Target, a UPF0033 domain-containing protein from Methylophilus: MHTNIDIELDLTGLDSPLPMLKTKELLDSLSSGQVVLVKTTAAGSEQNIRNLINNHPVTLLSLHKQDGVFNFLIEKDAAL

Starting design, an 84-residue minibinder: LIELVEAIKLFILAIIDKLQDIVGKIIEFLEKELERAEKEGDKKGARKIQKKIDNLEKMFNFLYKIFDSVDRKFERILRRLRNQ

Here is the predicted structure of the unmutated complex.
Amino acid sequence: MHTNIDIELDLTGLDSPLPMLKTKELLDSLSSGQVVLVKTTAAGSEQNIRNLINNHPVTLLSLHKQDGVFNFLIEKDAAL
Amino acid sequence: LIELVEAIKLFILAIIDKLQDIVGKIIEFLEKELERAEKEGDKKGARKIQKKIDNLEKMFNFLYKIFDSVDRKFERILRRLRNQ
Repeated sequence: MHTNIDIELDLTGLDSPLPMLKTKELLDSLSSGQVVLVKTTAAGSEQNIRNLINNHPVTLLSLHKQDGVFNFLIEKDAAL
Repeated sequence: LIELVEAIKLFILAIIDKLQDIVGKIIEFLEKELERAEKEGDKKGARKIQKKIDNLEKMFNFLYKIFDSVDRKFERILRRLRNQ
């Protein structure tokens, strides 16, 4: 599946609270229909990022874990 | 002053984020214990474990609401300082 990615945010190597905070700030700033790829290795970040997604008007398109790196593919829901 | 306010914000947010990590790990542990209890046919034990999971999931979401509130309040303060 080849989705057009508008923004790639590489948070690997960052410590708490930066992965959560930077993801939150990115999701707050997205325009309708934009697709982002968020990469993180922070422990427990999967649950935190899933909760963050649930609290924003965005949709998790896919989650892939490879070599301890979580790849969240997220799309901003259409503007109302 | 802006740098100090940003540092305080990040420090508080890091504490909340770590608390969420801890609660999340406890939930993961209890989910494994729930699966084990269900496999063993321990319905009473499974119900007790599920109730603990439900309460912790409420705490997990509450911690995020605090994280979001702290971030927004500090961003208001920072916005005013930058506009002076």

The target's site combines nonpolar Pro17, Met20 and Leu21, charged Lys24, Glu25 and Asp28, and a helical stretch of amides, Gln47, Asn48, Asn51 and Asn55. The binder meets it with two helices. All structures and binding outcomes here are computed from models, not measured. Each mutant is built on, and compared with, the incumbent, the best design so far.

In R72H+E75R, the binder's Arg72 starts near the like-charged target Lys24, while Glu75 has no lasting contact. How does this mutant stack up against the incumbent?

Prediction: Roughly level, so the starting design stays. His72 only grazes Lys24. Arg75 forms a salt bridge with target Asp28 but also approaches Lys24, perhaps just relocating the repulsion.

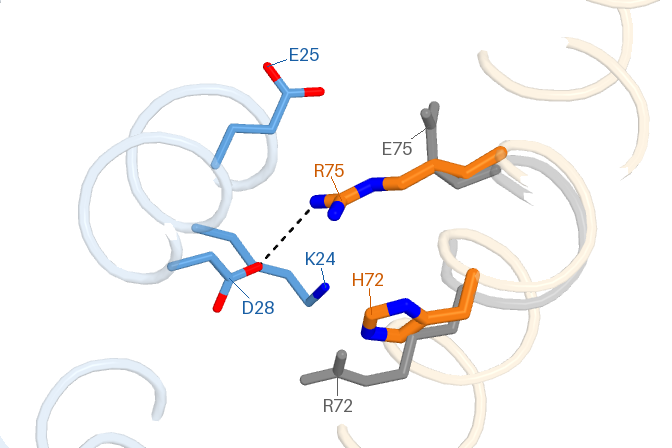
R72H+E75R near target Lys24, Glu25 and Asp28, with old side chains gray, new ones orange and target residues blue. Only one of the repeated predictions is pictured each time, with dashes for its possible hydrogen bonds; the text goes by what most predictions agree on, which may be fewer bonds.

L13V shortens the binder's Leu13, which rests against target Pro17 and Leu21 from the first helix. Does this mutant lose affinity?

Prediction: Yes, affinity is lost. Valine keeps both partners, but the binder's Phe67 leaves target Pro17 and its Tyr64 leaves target Met20. The shorter, β-branched side chain probably seats the binder less well.

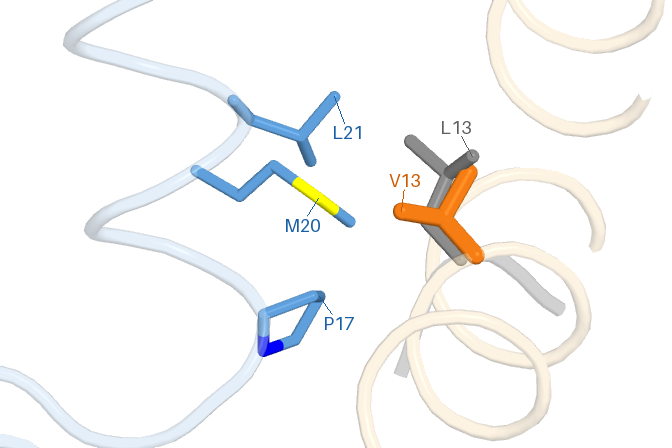
L13V beside target Pro17, Met20 and Leu21.

F60H+F67M replaces two rings on the binder's second helix. Phe60 lies against target Gln47, Asn48 and Asn51, and Phe67 against target Pro17, Met20, Leu21 and Lys24. In short, what is the expected effect?

Prediction: Essentially no effect on binding. His60 adds hydrogen bonds to Asn48 and, through backbone, Asn51, while Met67 reaches only Met20 and Lys24. Gains and losses may offset each other.

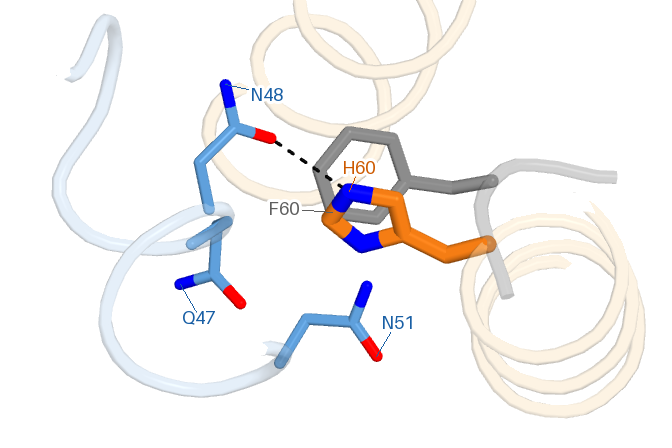
F60H with target Gln47, Asn48 and Asn51.

F60L+R72P alters the binder's Phe60, on the target's amides, and Arg72, near target Lys24. How is the thermodynamic favourability of binding affected?

Prediction: It is about unchanged, and the incumbent stays. Leu60 keeps the packing and gains a backbone hydrogen bond to target Asn51. Pro72 makes no regular contact, and proline, lacking a backbone NH, tends to disrupt helices.

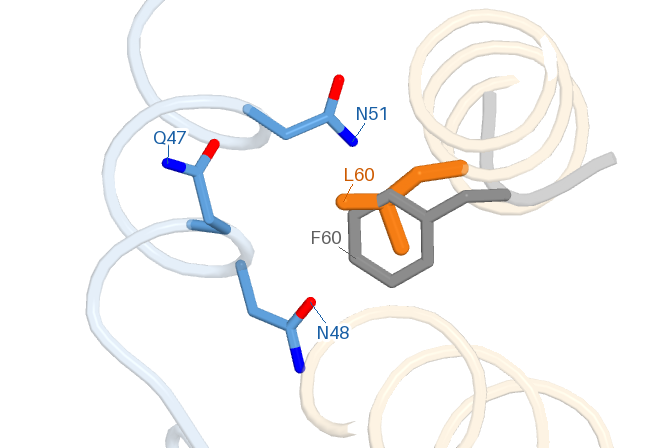
F60L among target Gln47, Asn48 and Asn51.

F60L alone replaces the binder's ring against target Gln47, Asn48 and Asn51. Is it correct to say that this mutant outperforms the incumbent?

Prediction: Correct, by a wide margin, and it becomes the incumbent. Leu60 retains all three partners and makes the backbone bond to Asn51. The binder's Ile27 and Glu31 now reach Gln47, and a backbone bond from its Gln20 to Asn48 replaces the bonds from its Asp17 and Asp21. The smaller side chain seems to let the first helix settle in, a benefit Pro72 apparently cancels.

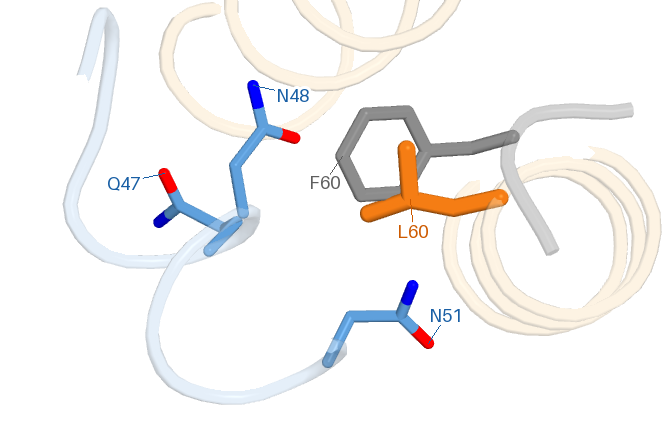
F60L facing target Gln47, Asn48 and Asn51.

L60R puts a charge where the binder's Leu60 nestles among those three target amides. Quick check: gain, loss or wash?

Prediction: Loss. Arginine merely brushes Gln47 and Asn51, and the new contacts from the binder's Gln20, Ile27 and Glu31 disappear. It is probably too long and polar for this uncharged spot.

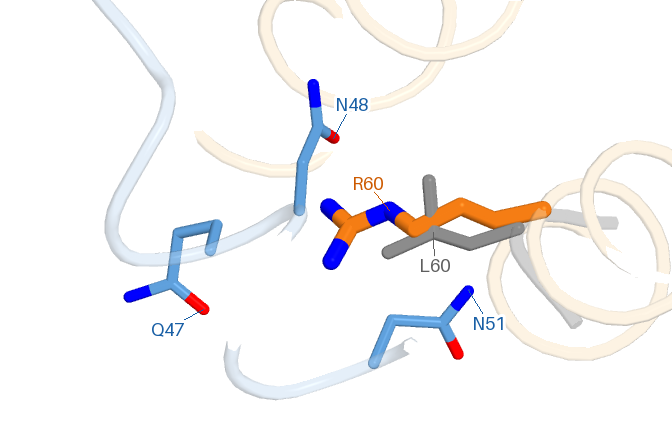
L60R beside target Gln47, Asn48 and Asn51.

D21E+L60F lengthens the binder's Asp21, which skims target Gly44, Ser45 and Asn48, and restores the ring at Leu60's place among the amides. How does it compare with the incumbent?

Prediction: Behind it. Glu21 packs against Gly44 and Phe60 keeps leucine's partners, yet the binder's Gln20, Ile27 and Glu31 lose their contacts. This resembles the starting design, suggesting the ring is responsible, though Glu21 may contribute.

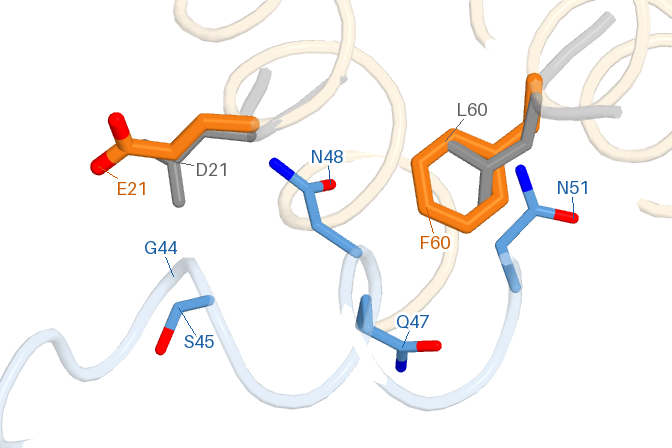
D21E+L60F with target Gly44, Ser45, Gln47, Asn48 and Asn51.

D71W replaces the binder's Asp71, which touches target Leu21 and forms a salt bridge with target Lys24, but sits near the like-charged target Glu25. Is affinity lost?

Prediction: Yes, it falls. Tryptophan contacts all three and hydrogen-bonds to Glu25, but has no polar link to Lys24. Its bulk may also shift the helix, since the binder's Leu60 leaves target Asn48 and its Phe67 leaves target Pro17.

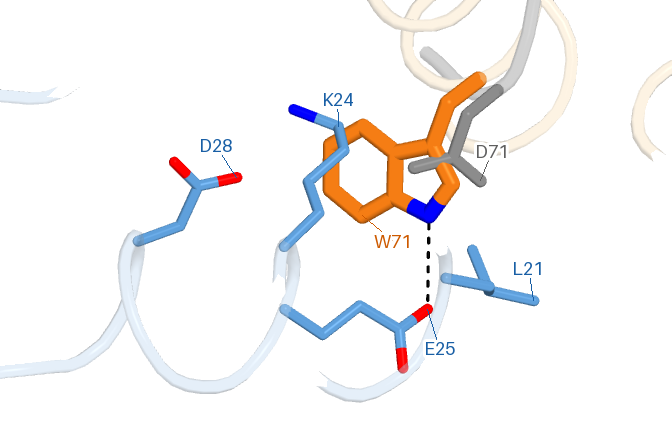
D71W near target Leu21, Lys24, Glu25 and Asp28.

Q20M+K65H changes the binder's Gln20, which has a backbone bond to target Asn48, and Lys65, which hydrogen-bonds to target Asn55. What effect on binding is expected?

Prediction: No appreciable effect, so the incumbent stays. Both bonds survive, plausibly because a backbone bond needs no particular side chain and histidine can also pair with an amide.

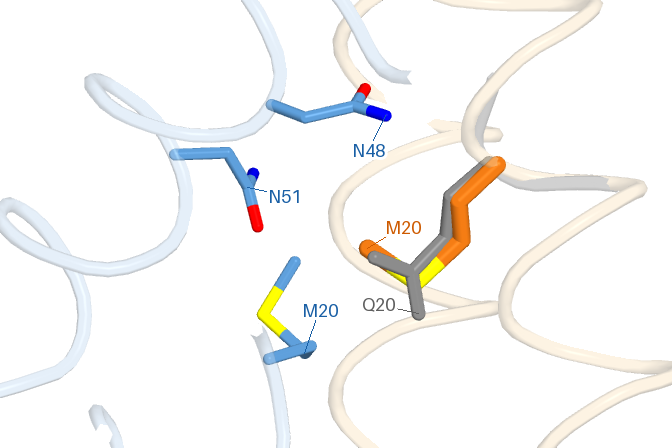
Q20M near target Met20, Asn48 and Asn51.

L13V+L60H replaces the binder's leucines on target Pro17 and Leu21 and on the target's amides. What happens to the favourability of binding?

Prediction: It goes down. Both new residues keep the old partners, and His60 adds a hydrogen bond to target Asn48, but the binder's Gln20 loses its own. L13V is already unfavourable by itself, so histidine's share is uncertain.

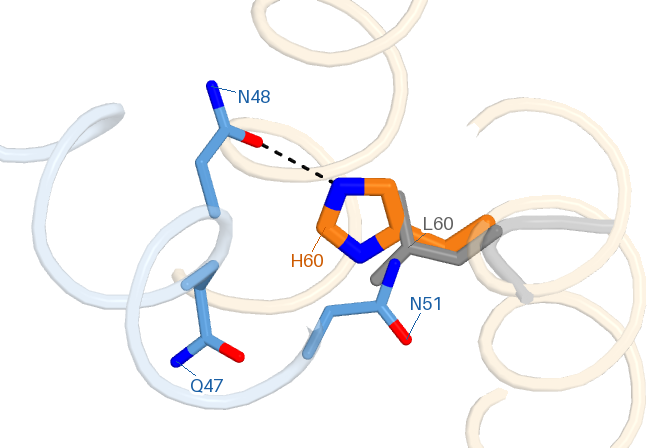
L60H with target Gln47, Asn48 and Asn51.

E28S trims the binder's Glu28, which only just reaches target Ser45. Would it be correct to say this mutant beats the incumbent?

Prediction: No, performance is on par, and the incumbent stays. Serine brushes target Gln47 instead, and the binder's Gln20 loses its bond to target Asn48. This edge position appears to contribute little.

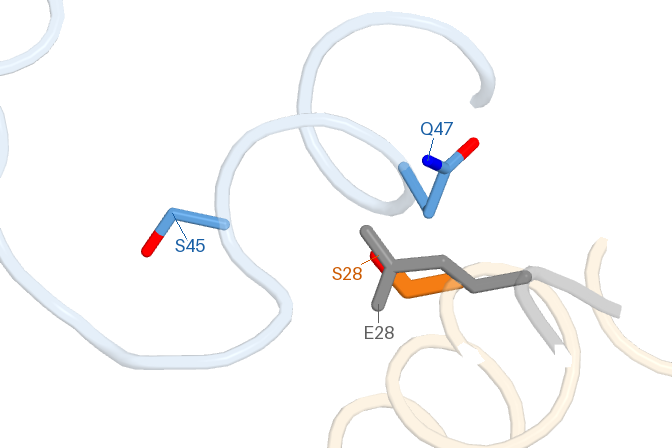
E28S near target Ser45 and Gln47.

L60Q offers an amide in place of the binder's Leu60, which lies against target Gln47, Asn48 and Asn51. Gain, loss or wash?

Prediction: Loss. Glutamine trades packing on Asn48 for a hydrogen bond to it, while the binder's Gln20 lets go of Asn48. That bond probably fails to repay the cost of taking a polar group out of water.

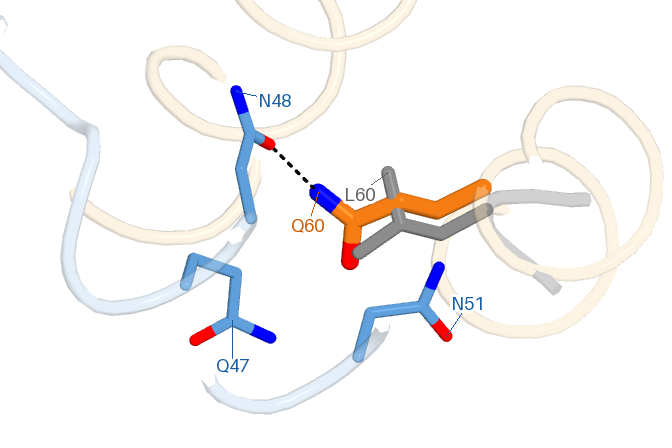
L60Q among target Gln47, Asn48 and Asn51.

I26K+D71H changes the binder's Ile26, which has no persistent target contact, and Asp71, which touches target Leu21 and lies between the opposite charges of target Lys24 and Glu25. How does this mutant stack up?

Prediction: Ahead, and it becomes the incumbent, with Leu60 retained. His71 packs against all three and hydrogen-bonds to both Lys24 and Glu25, while the binder's Gly24 gains a backbone bond to target Ser45. A compact ring that both donates and accepts hydrogen bonds should suit this charge pair. Lys26 stays off the interface, but neither replacement is tested alone, so the credit cannot be divided.

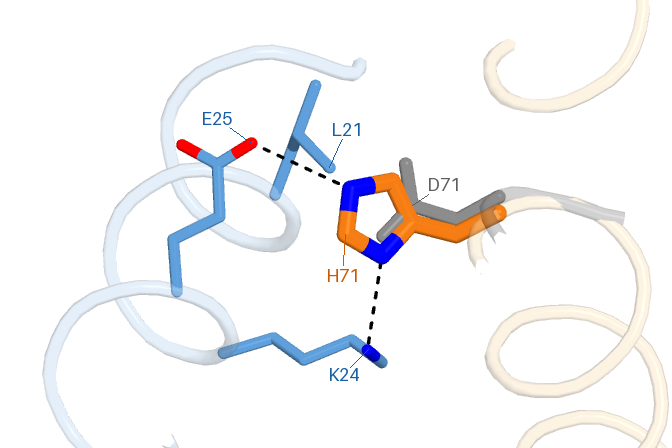
D71H beside target Leu21, Lys24 and Glu25.

L60N+K65Y replaces the binder's Leu60, on the target's amides, and Lys65, bonded to target Asn55. Does the mutant lose affinity?

Prediction: Yes, binding weakens. Asn60 keeps only the backbone bond to target Asn51, Tyr65 makes no sustained contact, and the first helix loses several links. Either replacement could be responsible.

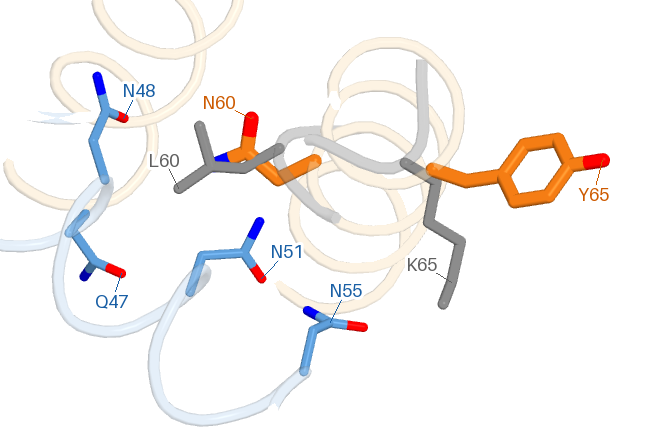
L60N+K65Y with target Gln47, Asn48, Asn51 and Asn55.

Y64F removes the hydroxyl from the binder's Tyr64, which packs against target Met20, Lys24, Leu52, Asn55 and His56 and hydrogen-bonds to His56. Briefly, what effect is expected?

Prediction: Diminished binding. Phenylalanine loses Met20 and His56, and the binder's Arg72 loses a salt bridge to target Asp28. The hydroxyl likely anchors the ring in place.

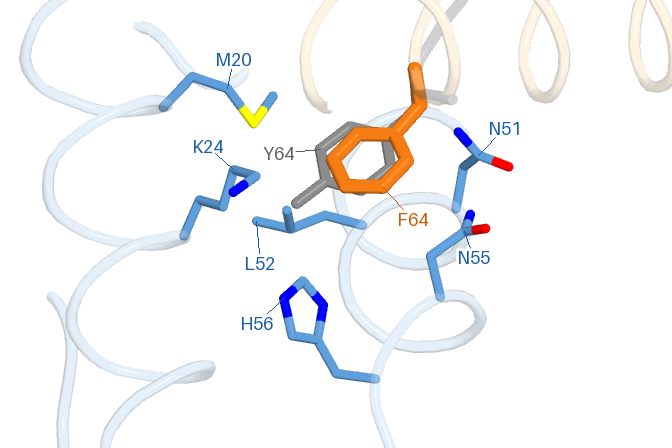
Y64F near target Met20, Lys24, Leu52, Asn55 and His56.

L13I swaps the binder's Leu13, on target Pro17 and Leu21, for its isomer. How is the favourability of binding affected?

Prediction: It goes down. Isoleucine touches only Pro17, and contacts shift along the first helix. As with valine, branching next to the backbone seems to fit poorly, so shape matters as well as size.

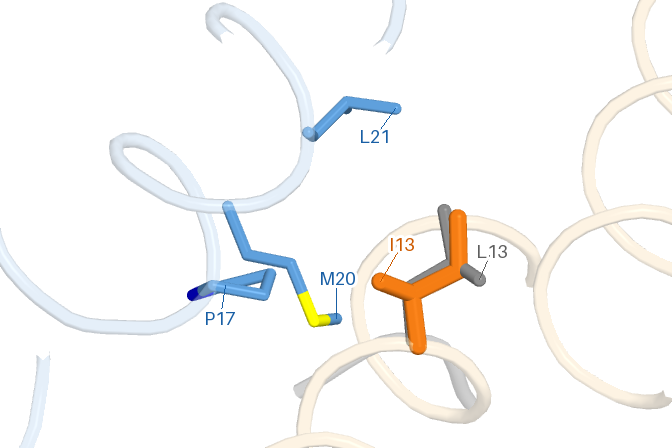
L13I beside target Pro17, Met20 and Leu21.

Q20M+E28S alters the binder's Gln20, with its backbone bond to target Asn48, and Glu28, now resting on target Ser45. Is it correct that this mutant outperforms the incumbent?

Prediction: No, it is on par, and the incumbent stays. The new methionine packs against target Met20 and Asn48, and the serine hydrogen-bonds to target Gln47. Backbone bonds are lost at binder positions 20, 24 and 60, perhaps evening the trade.

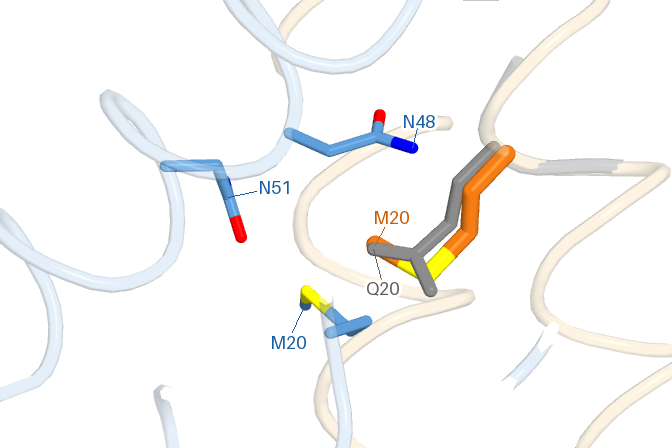
Q20M with target Met20, Asn48 and Asn51.

L60N alone replaces the binder's Leu60, packed against target Gln47, Asn48 and Asn51, with a polar residue of similar size. Gain, loss or wash?

Prediction: Loss. Asparagine hydrogen-bonds to Asn48 and keeps the backbone bond to Asn51, but gives up the packing. As with glutamine, an added hydrogen bond seems a poor substitute for leucine's nonpolar fit.

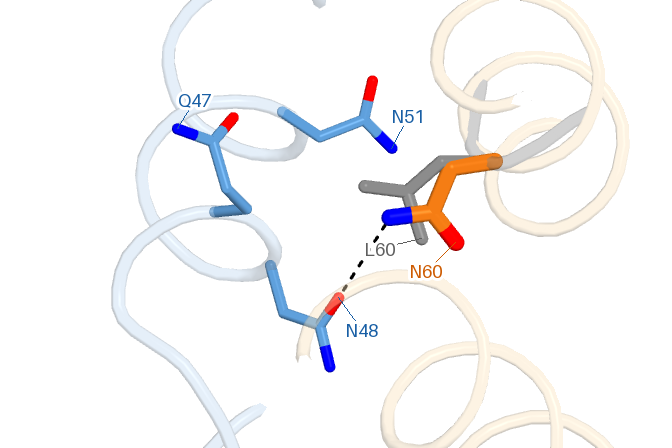
L60N facing target Gln47, Asn48 and Asn51.

L13R+E31V replaces the binder's Leu13, on target Pro17 and Leu21, and Glu31, hydrogen-bonded to target Gln47. Where does this mutant stand against the incumbent?

Prediction: Far behind it. The model cannot place this binder reliably, so its contacts are unknown. A charge against the nonpolar patch is a plausible cause, but the Glu31 replacement may also matter.

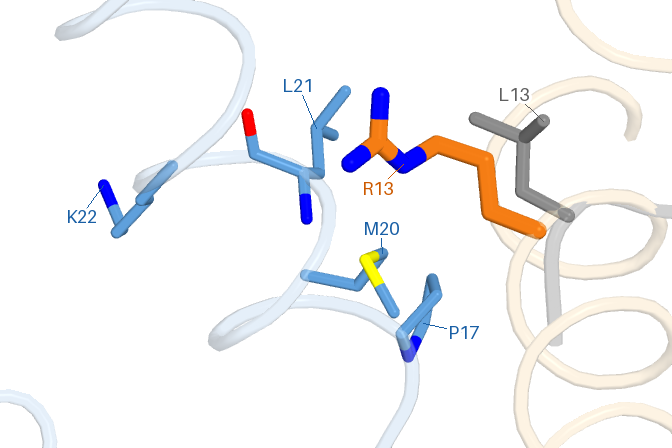
L13R laid onto the incumbent's pose, near target Pro17, Met20, Leu21 and Lys22.

The best design overall carries I26K+F60L+D71H and is predicted to bind far better than the start, with a confidently modelled interface: LIELVEAIKLFILAIIDKLQDIVGKKIEFLEKELERAEKEGDKKGARKIQKKIDNLEKMLNFLYKIFDSVHRKFERILRRLRNQ

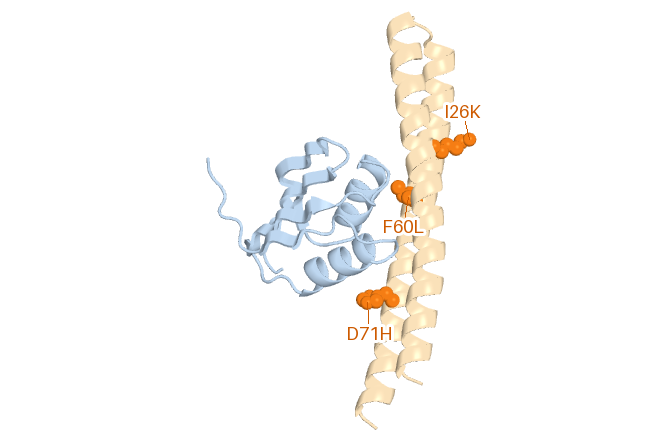
The final complex, with the target pale blue, the binder pale orange and side chains that differ from the start as orange spheres.

What does this target want from a binder? The predictions favor leucine at binder position 60, a medium-sized nonpolar side chain against target Gln47, Asn48 and Asn51 that appears to leave room for the first helix. They favor leucine at 13, on target Pro17 and Leu21, and tyrosine at 64, with its hydroxyl reaching target His56. At 71, histidine linking target Lys24 and Glu25 is favored, though only tested alongside Lys26. The binder's Phe67 covers target Met20 and Leu21, and its Asp68 pairs with target Lys24, but neither is probed alone. Binder positions 20 and 28 look tolerant.

The predictions argue against phenylalanine, arginine or amides at binder position 60, β-branched residues and probably charge at 13, phenylalanine at 64, tryptophan at 71 and proline in the helix at 72. Although much of this site is polar, a well-fitting shape tends to count for more in these models than an extra hydrogen bond.